User: The target is a putative quinol monooxygenase from Sediminibacterium.

Target sequence: MSQYALNTRFSAHPDKGDELLSLLMKANNIVSAAKGCRLYLISHEAEDKDVFWVNELWDTREDHAISLALDGSKELMVEAAHILAHEPKQVVLTPVGGKGAEG

Starting nanobody, numbered sequentially along the chain: QVQLVESGGRLVQTGGSLRLSCAASGDLSSINAMGWFRQAPGKEREFVAAIGLRTGRTYYADSVAGRFTISRDNAKNTVALQMNSLKPEDTAIYYCAAISLRDIPDFKLYWGQGTQVTVSS

Modelled complex:
């Protein structure tokens, strides 16, 4: 089975970056318990502490889908609505190689 | 446009076994996983088990691990939950669910109507 990756850009309201980081760390706690999550890297843009990127790597798309249904995930999405300036921008990716890739 | 129909819920005694079934119909092309959630009276709906439709990988809540087994029958688009060593704490309405990741960032859960499981002392 090919791996499944996502690259998501989250924009917080001005000066809400610390709140967004706290929320993303709670999301990390949920996905760290999920089998198949290989990477959940949280970064902010070097020049903007209110804008975050999350790079995810999963063994399968199905593992990722199930993680969204785990207890706590819905509550985090509700909290995000008050922190985010707009809908996140997400790109779904198929890993094809390189250091850190399976294989 | 996914329909889920549960069956198999009934009264059983502590220590007993029960098998639930869920038949899926409609447009299943975007469904990545199916599973079961449950809701006891006065409590929130909680995750029980899930299975990936392509991989067959299974997930279980800690409270049911080792006692429940989720499986699928691809020929009938059905998912089953075998529940063994049942406890009164397992009493709940059990809901079948389907998990869809269609397009970025679309995420959707489809729900069945539920089937009652009652475990008596």

Model: The structures and binding effects that follow, however plausible, are computed rather than measured.

User: Does the R57F+L101N variant represent an improvement in binding to the target?

Model: No, a predicted regression. In the starting binder, Arg57 in CDR2 forms salt bridges with the target's Asp59 and Asp63, while Leu101 in CDR3 lies against target Arg61, His64 and Ala65. The variant has no reliable bound structure. Removing the charge or the hydrophobic side chain could be responsible, but the pair cannot be separated. The starting sequence remains the working design.

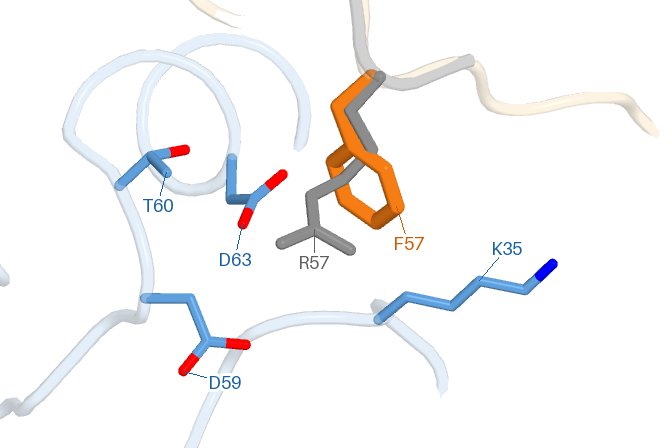
R57F overlaid on the earlier pose, with the old side chain gray, the new one orange, and target Lys35, Asp59, Thr60 and Asp63 blue. In every panel, a dashed line is a polar contact in that particular model; the text goes by what most predictions agree on, which may be fewer bonds.

User: Tell me whether the L53R variant gains or loses affinity for the target.

Model: It gains predicted affinity. The binder's Leu53, in CDR2, hydrogen-bonds to target Glu62 through its backbone, and Arg53 does the same. A positive charge may suit this acidic neighborhood, but no salt bridge appears, so the contacts leave the gain unexplained. L53R joins the working design.

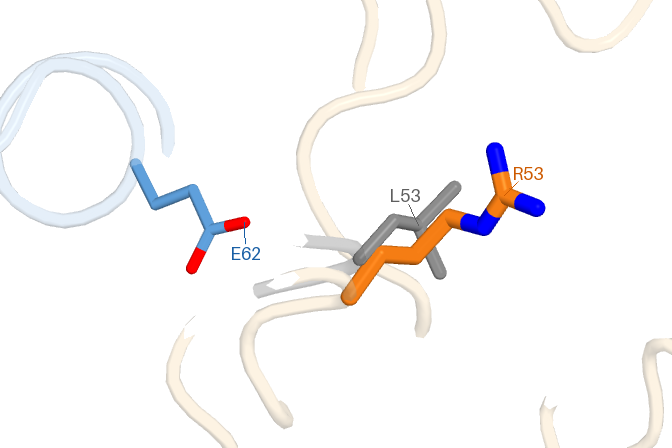
L53R beside target Glu62.

User: With G56D+L101F, is binding tightened or loosened?

Model: Greatly loosened, by the look of the prediction. The binder's Gly56, in CDR2, only grazes target Glu62, and its Leu101 rests against target His64, Ala65 and Leu68. The variant cannot be placed with confidence. Aspartate might be repelled by the acidic patch, or phenylalanine might crowd the helix. Neither is tested alone, and both are dropped.

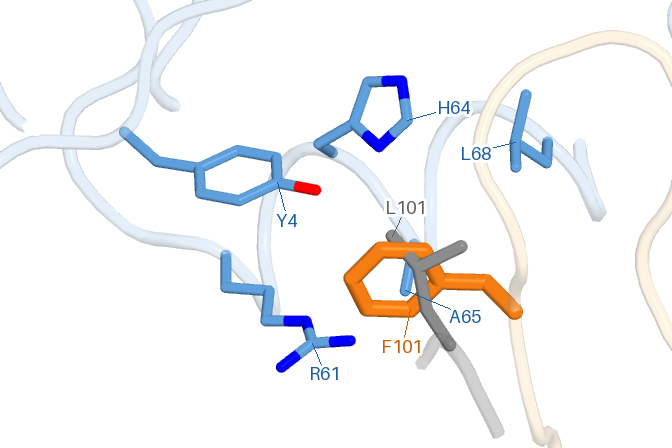
L101F among target Tyr4, Arg61, His64, Ala65 and Leu68.

User: Is Y59Q an improvement?

Model: Yes, a large predicted improvement. The binder's Tyr59, in CDR2, lies against target Lys35, Asp63 and Ile66 and hydrogen-bonds to Asp63. Gln59 keeps the Lys35 contact and hydrogen-bonds to that residue's backbone, as tyrosine did in the starting model. Elsewhere, binder Phe47 reaches target Ile66 and binder Asp103 forms a salt bridge with target Arg61, though a few other contacts fade. The slimmer, neutral amide may let the surfaces settle together better. Y59Q is carried forward.

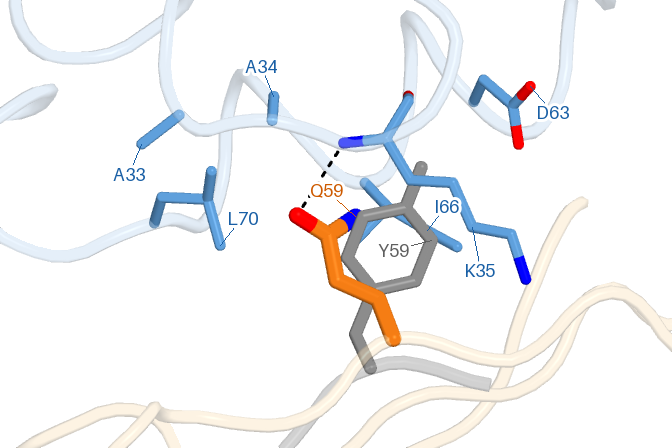
Y59Q with target Ala33, Ala34, Lys35, Asp63, Ile66 and Leu70.

User: Does G56S gain or lose affinity?

Model: It loses affinity in the prediction. The binder's Gly56 brushes target Glu62, whereas Ser56 has no lasting contact. Contacts shift elsewhere, with binder Phe107 and Leu109 leaving target Ala69. Glycine allows backbone shapes that other residues resist, so CDR2 may need it here, which would also fit the design containing Asp56. Gly56 stays.

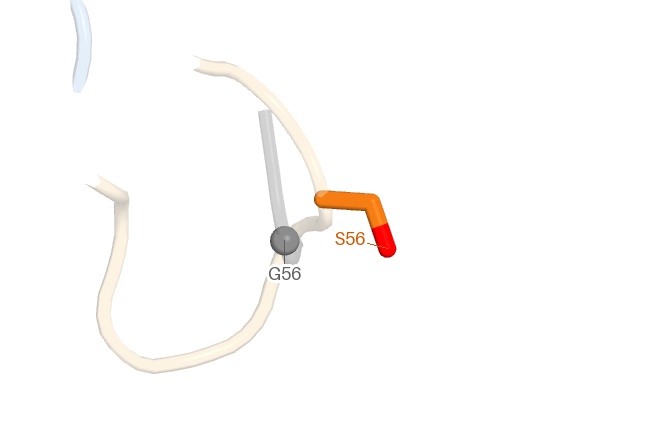
G56S, with no target residue near enough to draw.

User: Does L101M tighten or loosen binding?

Model: Seemingly neither, as modelled. Like leucine, the binder's Met101 lies against target Ala65 and Leu68 and makes a backbone hydrogen bond to target Arg61. A flexible hydrophobic side chain of similar size appears to do the same job on this helix. The working design keeps Leu101.

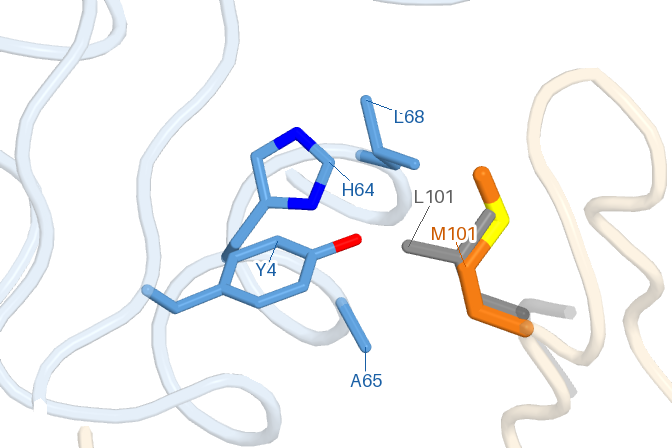
L101M near target Tyr4, His64, Ala65 and Leu68.

User: Does A33V improve binding to the target?

Model: No, it is a large predicted regression. The binder's Ala33, in CDR1, sits against target Ile66. Valine keeps that contact and adds target Glu62, but binder Asn32 loses target Ala65, and binder Ile99 loses target Ile66 and Ala69. The branched side chain probably props its neighbors away from the helix. Alanine is retained.

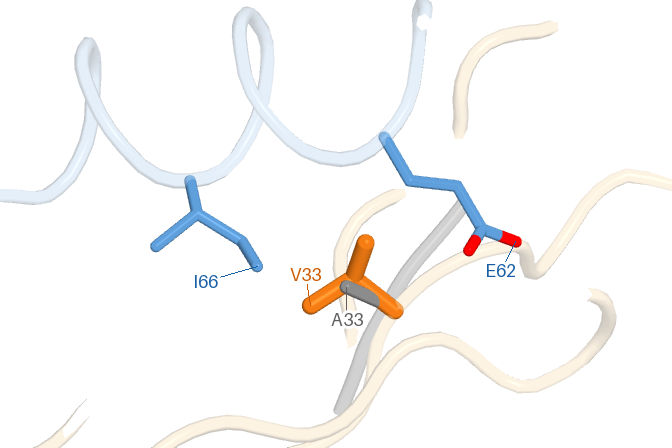
A33V against target Glu62 and Ile66.

User: Tell me whether Q59R gains or loses affinity.

Model: It loses a great deal of predicted affinity. The binder's Gln59 touches target Lys35 and hydrogen-bonds to its backbone, whereas the arginine variant has no trustworthy bound arrangement. Arginine is longer and would bring positive charge near that lysine, so crowding or repulsion is plausible. The working design keeps Gln59.

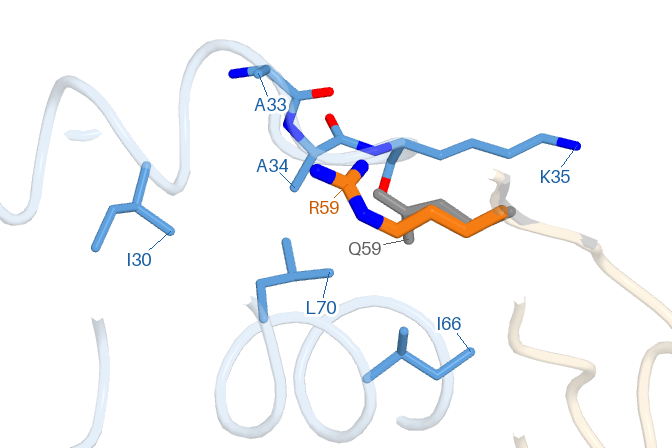
Q59R overlaid on the earlier pose, among target Ile30, Ala33, Ala34, Lys35, Ile66 and Leu70.

User: With T55I+Q59E, is binding tightened or loosened?

Model: Much loosened, going by the model. The binder's Thr55, in CDR2, touches target Met1, Thr60 and Glu62, hydrogen-bonding to Glu62 through both backbone and side chain. Isoleucine lacks the hydroxyl, and glutamate at binder position 59 cannot donate glutamine's hydrogen bond to the target's Lys35 backbone. No dependable complex emerges, so either substitution could be responsible. Neither is kept.

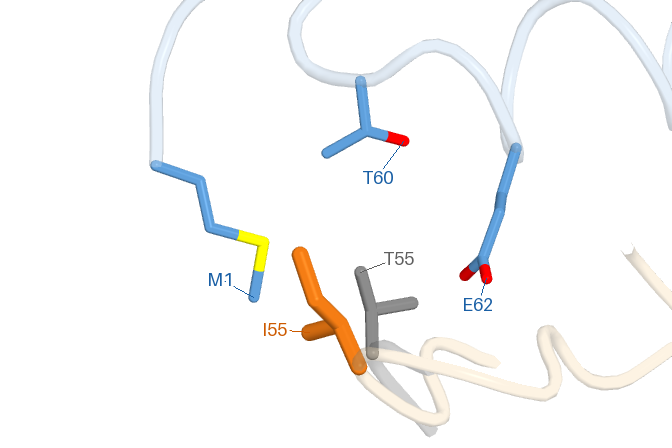
T55I overlaid on the earlier pose, near target Met1, Thr60 and Glu62.

User: Does the A50N variant represent an improvement?

Model: No, a large regression is predicted. The binder's Ala50, in CDR2, rests against target Ile66, and with asparagine the binder's placement becomes uncertain. A larger, polar group probably fits poorly against this hydrophobic side chain, which offers it no hydrogen-bond partner. Ala50 stays.

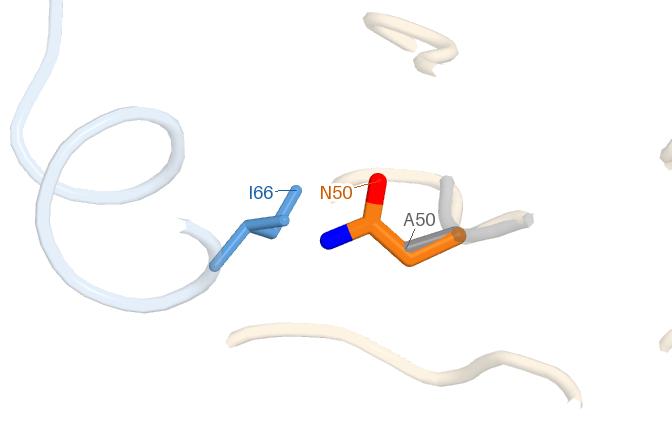
A50N overlaid on the earlier pose, beside target Ile66.

User: Does R57N gain or lose affinity?

Model: Neither; predicted affinity is about unchanged. The binder's Arg57 forms salt bridges with target Asp59 and Asp63, but also sits near the positive charge of target Lys35. Asn57 trades these for a hydrogen bond to Asp63, and binder Gln59 gains one to the backbone of target Ala33, while some other contacts lapse. Relief from repulsion may offset the lost attraction, so the salt bridges look replaceable. The working design retains Arg57.

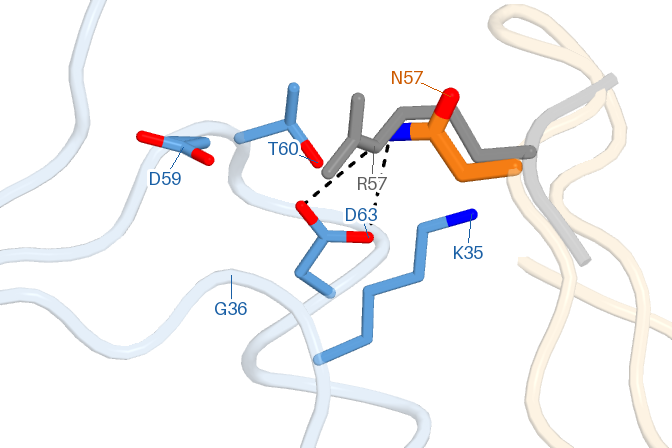
R57N with target Lys35, Gly36, Asp59, Thr60 and Asp63.

User: Is binding tightened or loosened with D103E?

Model: Seemingly neither, in the prediction. The binder's Asp103, in CDR3, forms a salt bridge with target Arg61, while the longer glutamate only skims target Arg61 and Val92. The bridge apparently contributes little, as is common where water competes for charged groups. Asp103 stays.

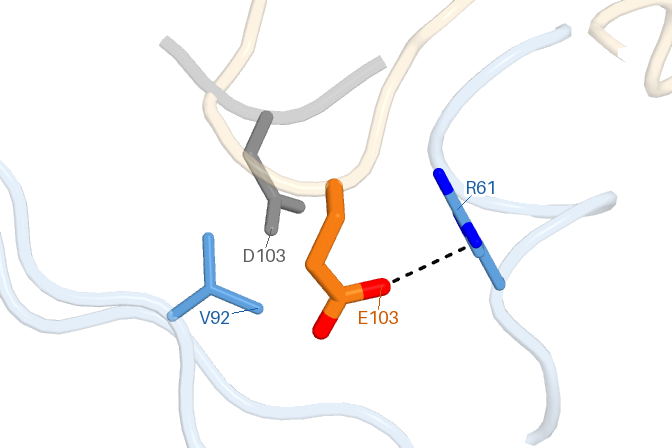
D103E near target Arg61 and Val92.

User: Is N32L+R54E an improvement in binding?

Model: Yes, a predicted improvement. In CDR1, the binder's Asn32 touches target Ala65, and Leu32 extends that contact to target Arg61. In CDR2, binder Glu54 keeps arginine's backbone hydrogen bond to target Glu62, but loses its contact with target Met1 and puts a negative charge near Glu62. Better hydrophobic packing might outweigh that repulsion, though neither substitution can be credited alone. Both enter the working design.

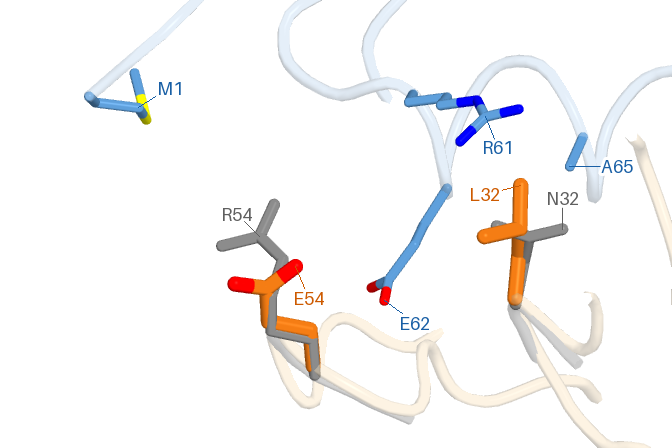
N32L+R54E with target Met1, Arg61, Glu62 and Ala65.

User: Tell me whether K108R gains or loses affinity.

Model: Neither; computed affinity is much the same. At position 108 in the binder's CDR3, neither lysine nor arginine makes sustained contact with the target. Nearby, binder Arg102 gains a backbone hydrogen bond to target Arg61, and binder Leu101 loses target Leu68. Keeping the same charge away from the interface would be expected to matter little. Lys108 is retained.

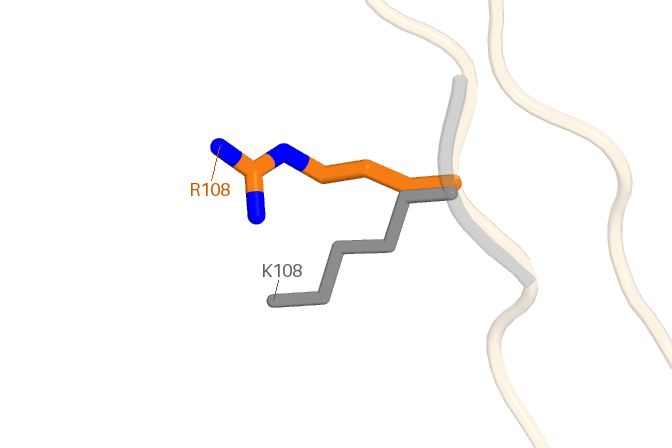
K108R, with no target residue close enough to show.

User: With F107H, is binding tightened or loosened?

Model: Loosened, by the look of the model. The binder's Phe107, in CDR3, covers target Leu68 and Ala69. Histidine reaches only Leu68, and binder Leu101 loses its own contact with that residue. The smaller, more polar ring probably covers this hydrophobic patch less well. Phe107 stays.

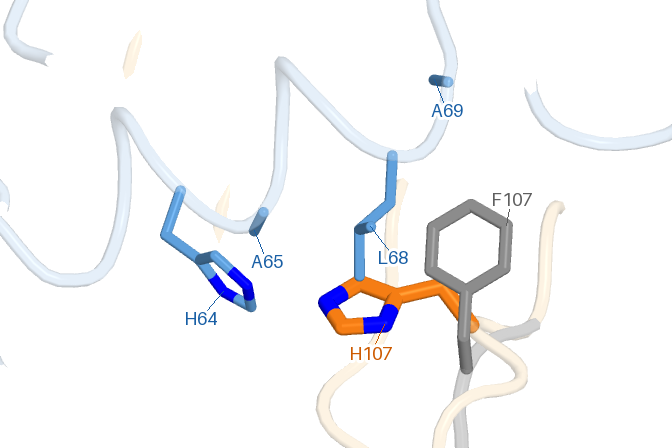
F107H beside target His64, Ala65, Leu68 and Ala69.

User: Does D103S represent an improvement?

Model: No; predicted binding is neither better nor worse. The binder's Ser103 gives up aspartate's salt bridge and merely brushes target Arg61, while binder Arg102 gains a backbone hydrogen bond to that residue. As with glutamate, the bridge seems dispensable. The working design is unchanged.

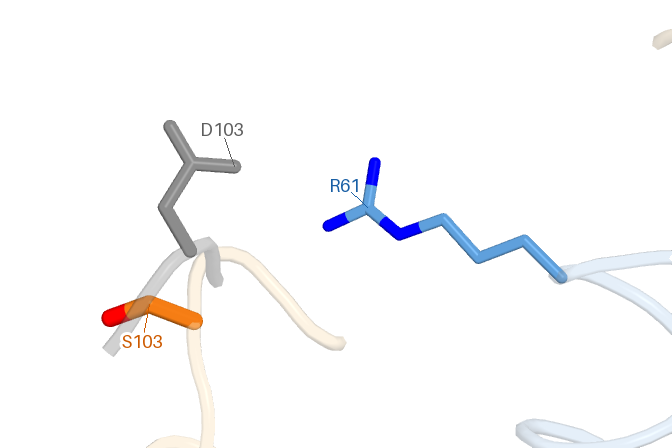
D103S near target Arg61.

User: Which design comes out best overall?

Model: The one carrying N32L+L53R+R54E+Y59Q. It is predicted to bind far better than the start, with a confidently modelled interface.

Its sequence is: QVQLVESGGRLVQTGGSLRLSCAASGDLSSILAMGWFRQAPGKEREFVAAIGRETGRTQYADSVAGRFTISRDNAKNTVALQMNSLKPEDTAIYYCAAISLRDIPDFKLYWGQGTQVTVSS

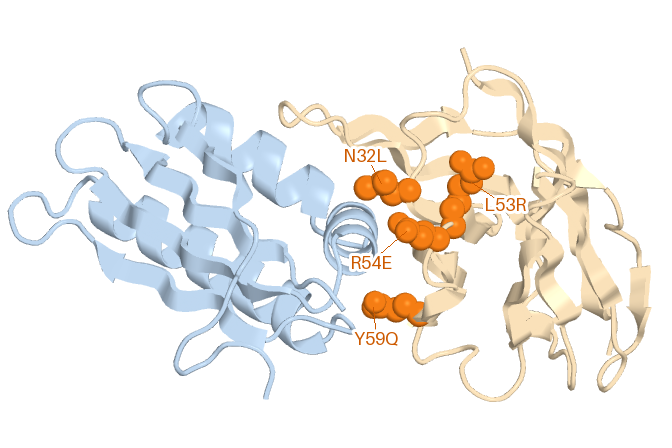
The final complex, with the target pale blue, the binder pale orange, and side chains that differ from the start as orange spheres.

User: What does this target want from a binder?

Model: The predictions favor close hydrophobic cover of the target's helix at Ala65, Ile66, Leu68 and Ala69. On the binder, that means small alanines at 33 and 50 facing Ile66, supported by Phe47 and Ile99, with leucine or methionine at 101 and phenylalanine at 107. Extra bulk at 33, a larger polar residue at 50 and histidine at 107 are all disfavored.

Polar contacts border this patch. The binder's backbone from 53 to 55 and its Thr55 hydroxyl engage target Glu62, and glycine is preferred at neighboring 56. Arg53 is favored for reasons the contacts do not reveal, and Leu32 and Glu54 are supported only as a pair. At binder position 59, facing the target's Lys35 loop, neutral glutamine fares far better than tyrosine or arginine.

Salt bridges appear to matter less. Binder position 57 accepts arginine or asparagine toward target Asp63, and 103 tolerates losing its bridge to target Arg61. Above all, the predictions favor side chains sized to sit snugly on the helix while preserving CDR2's hydrogen bonds.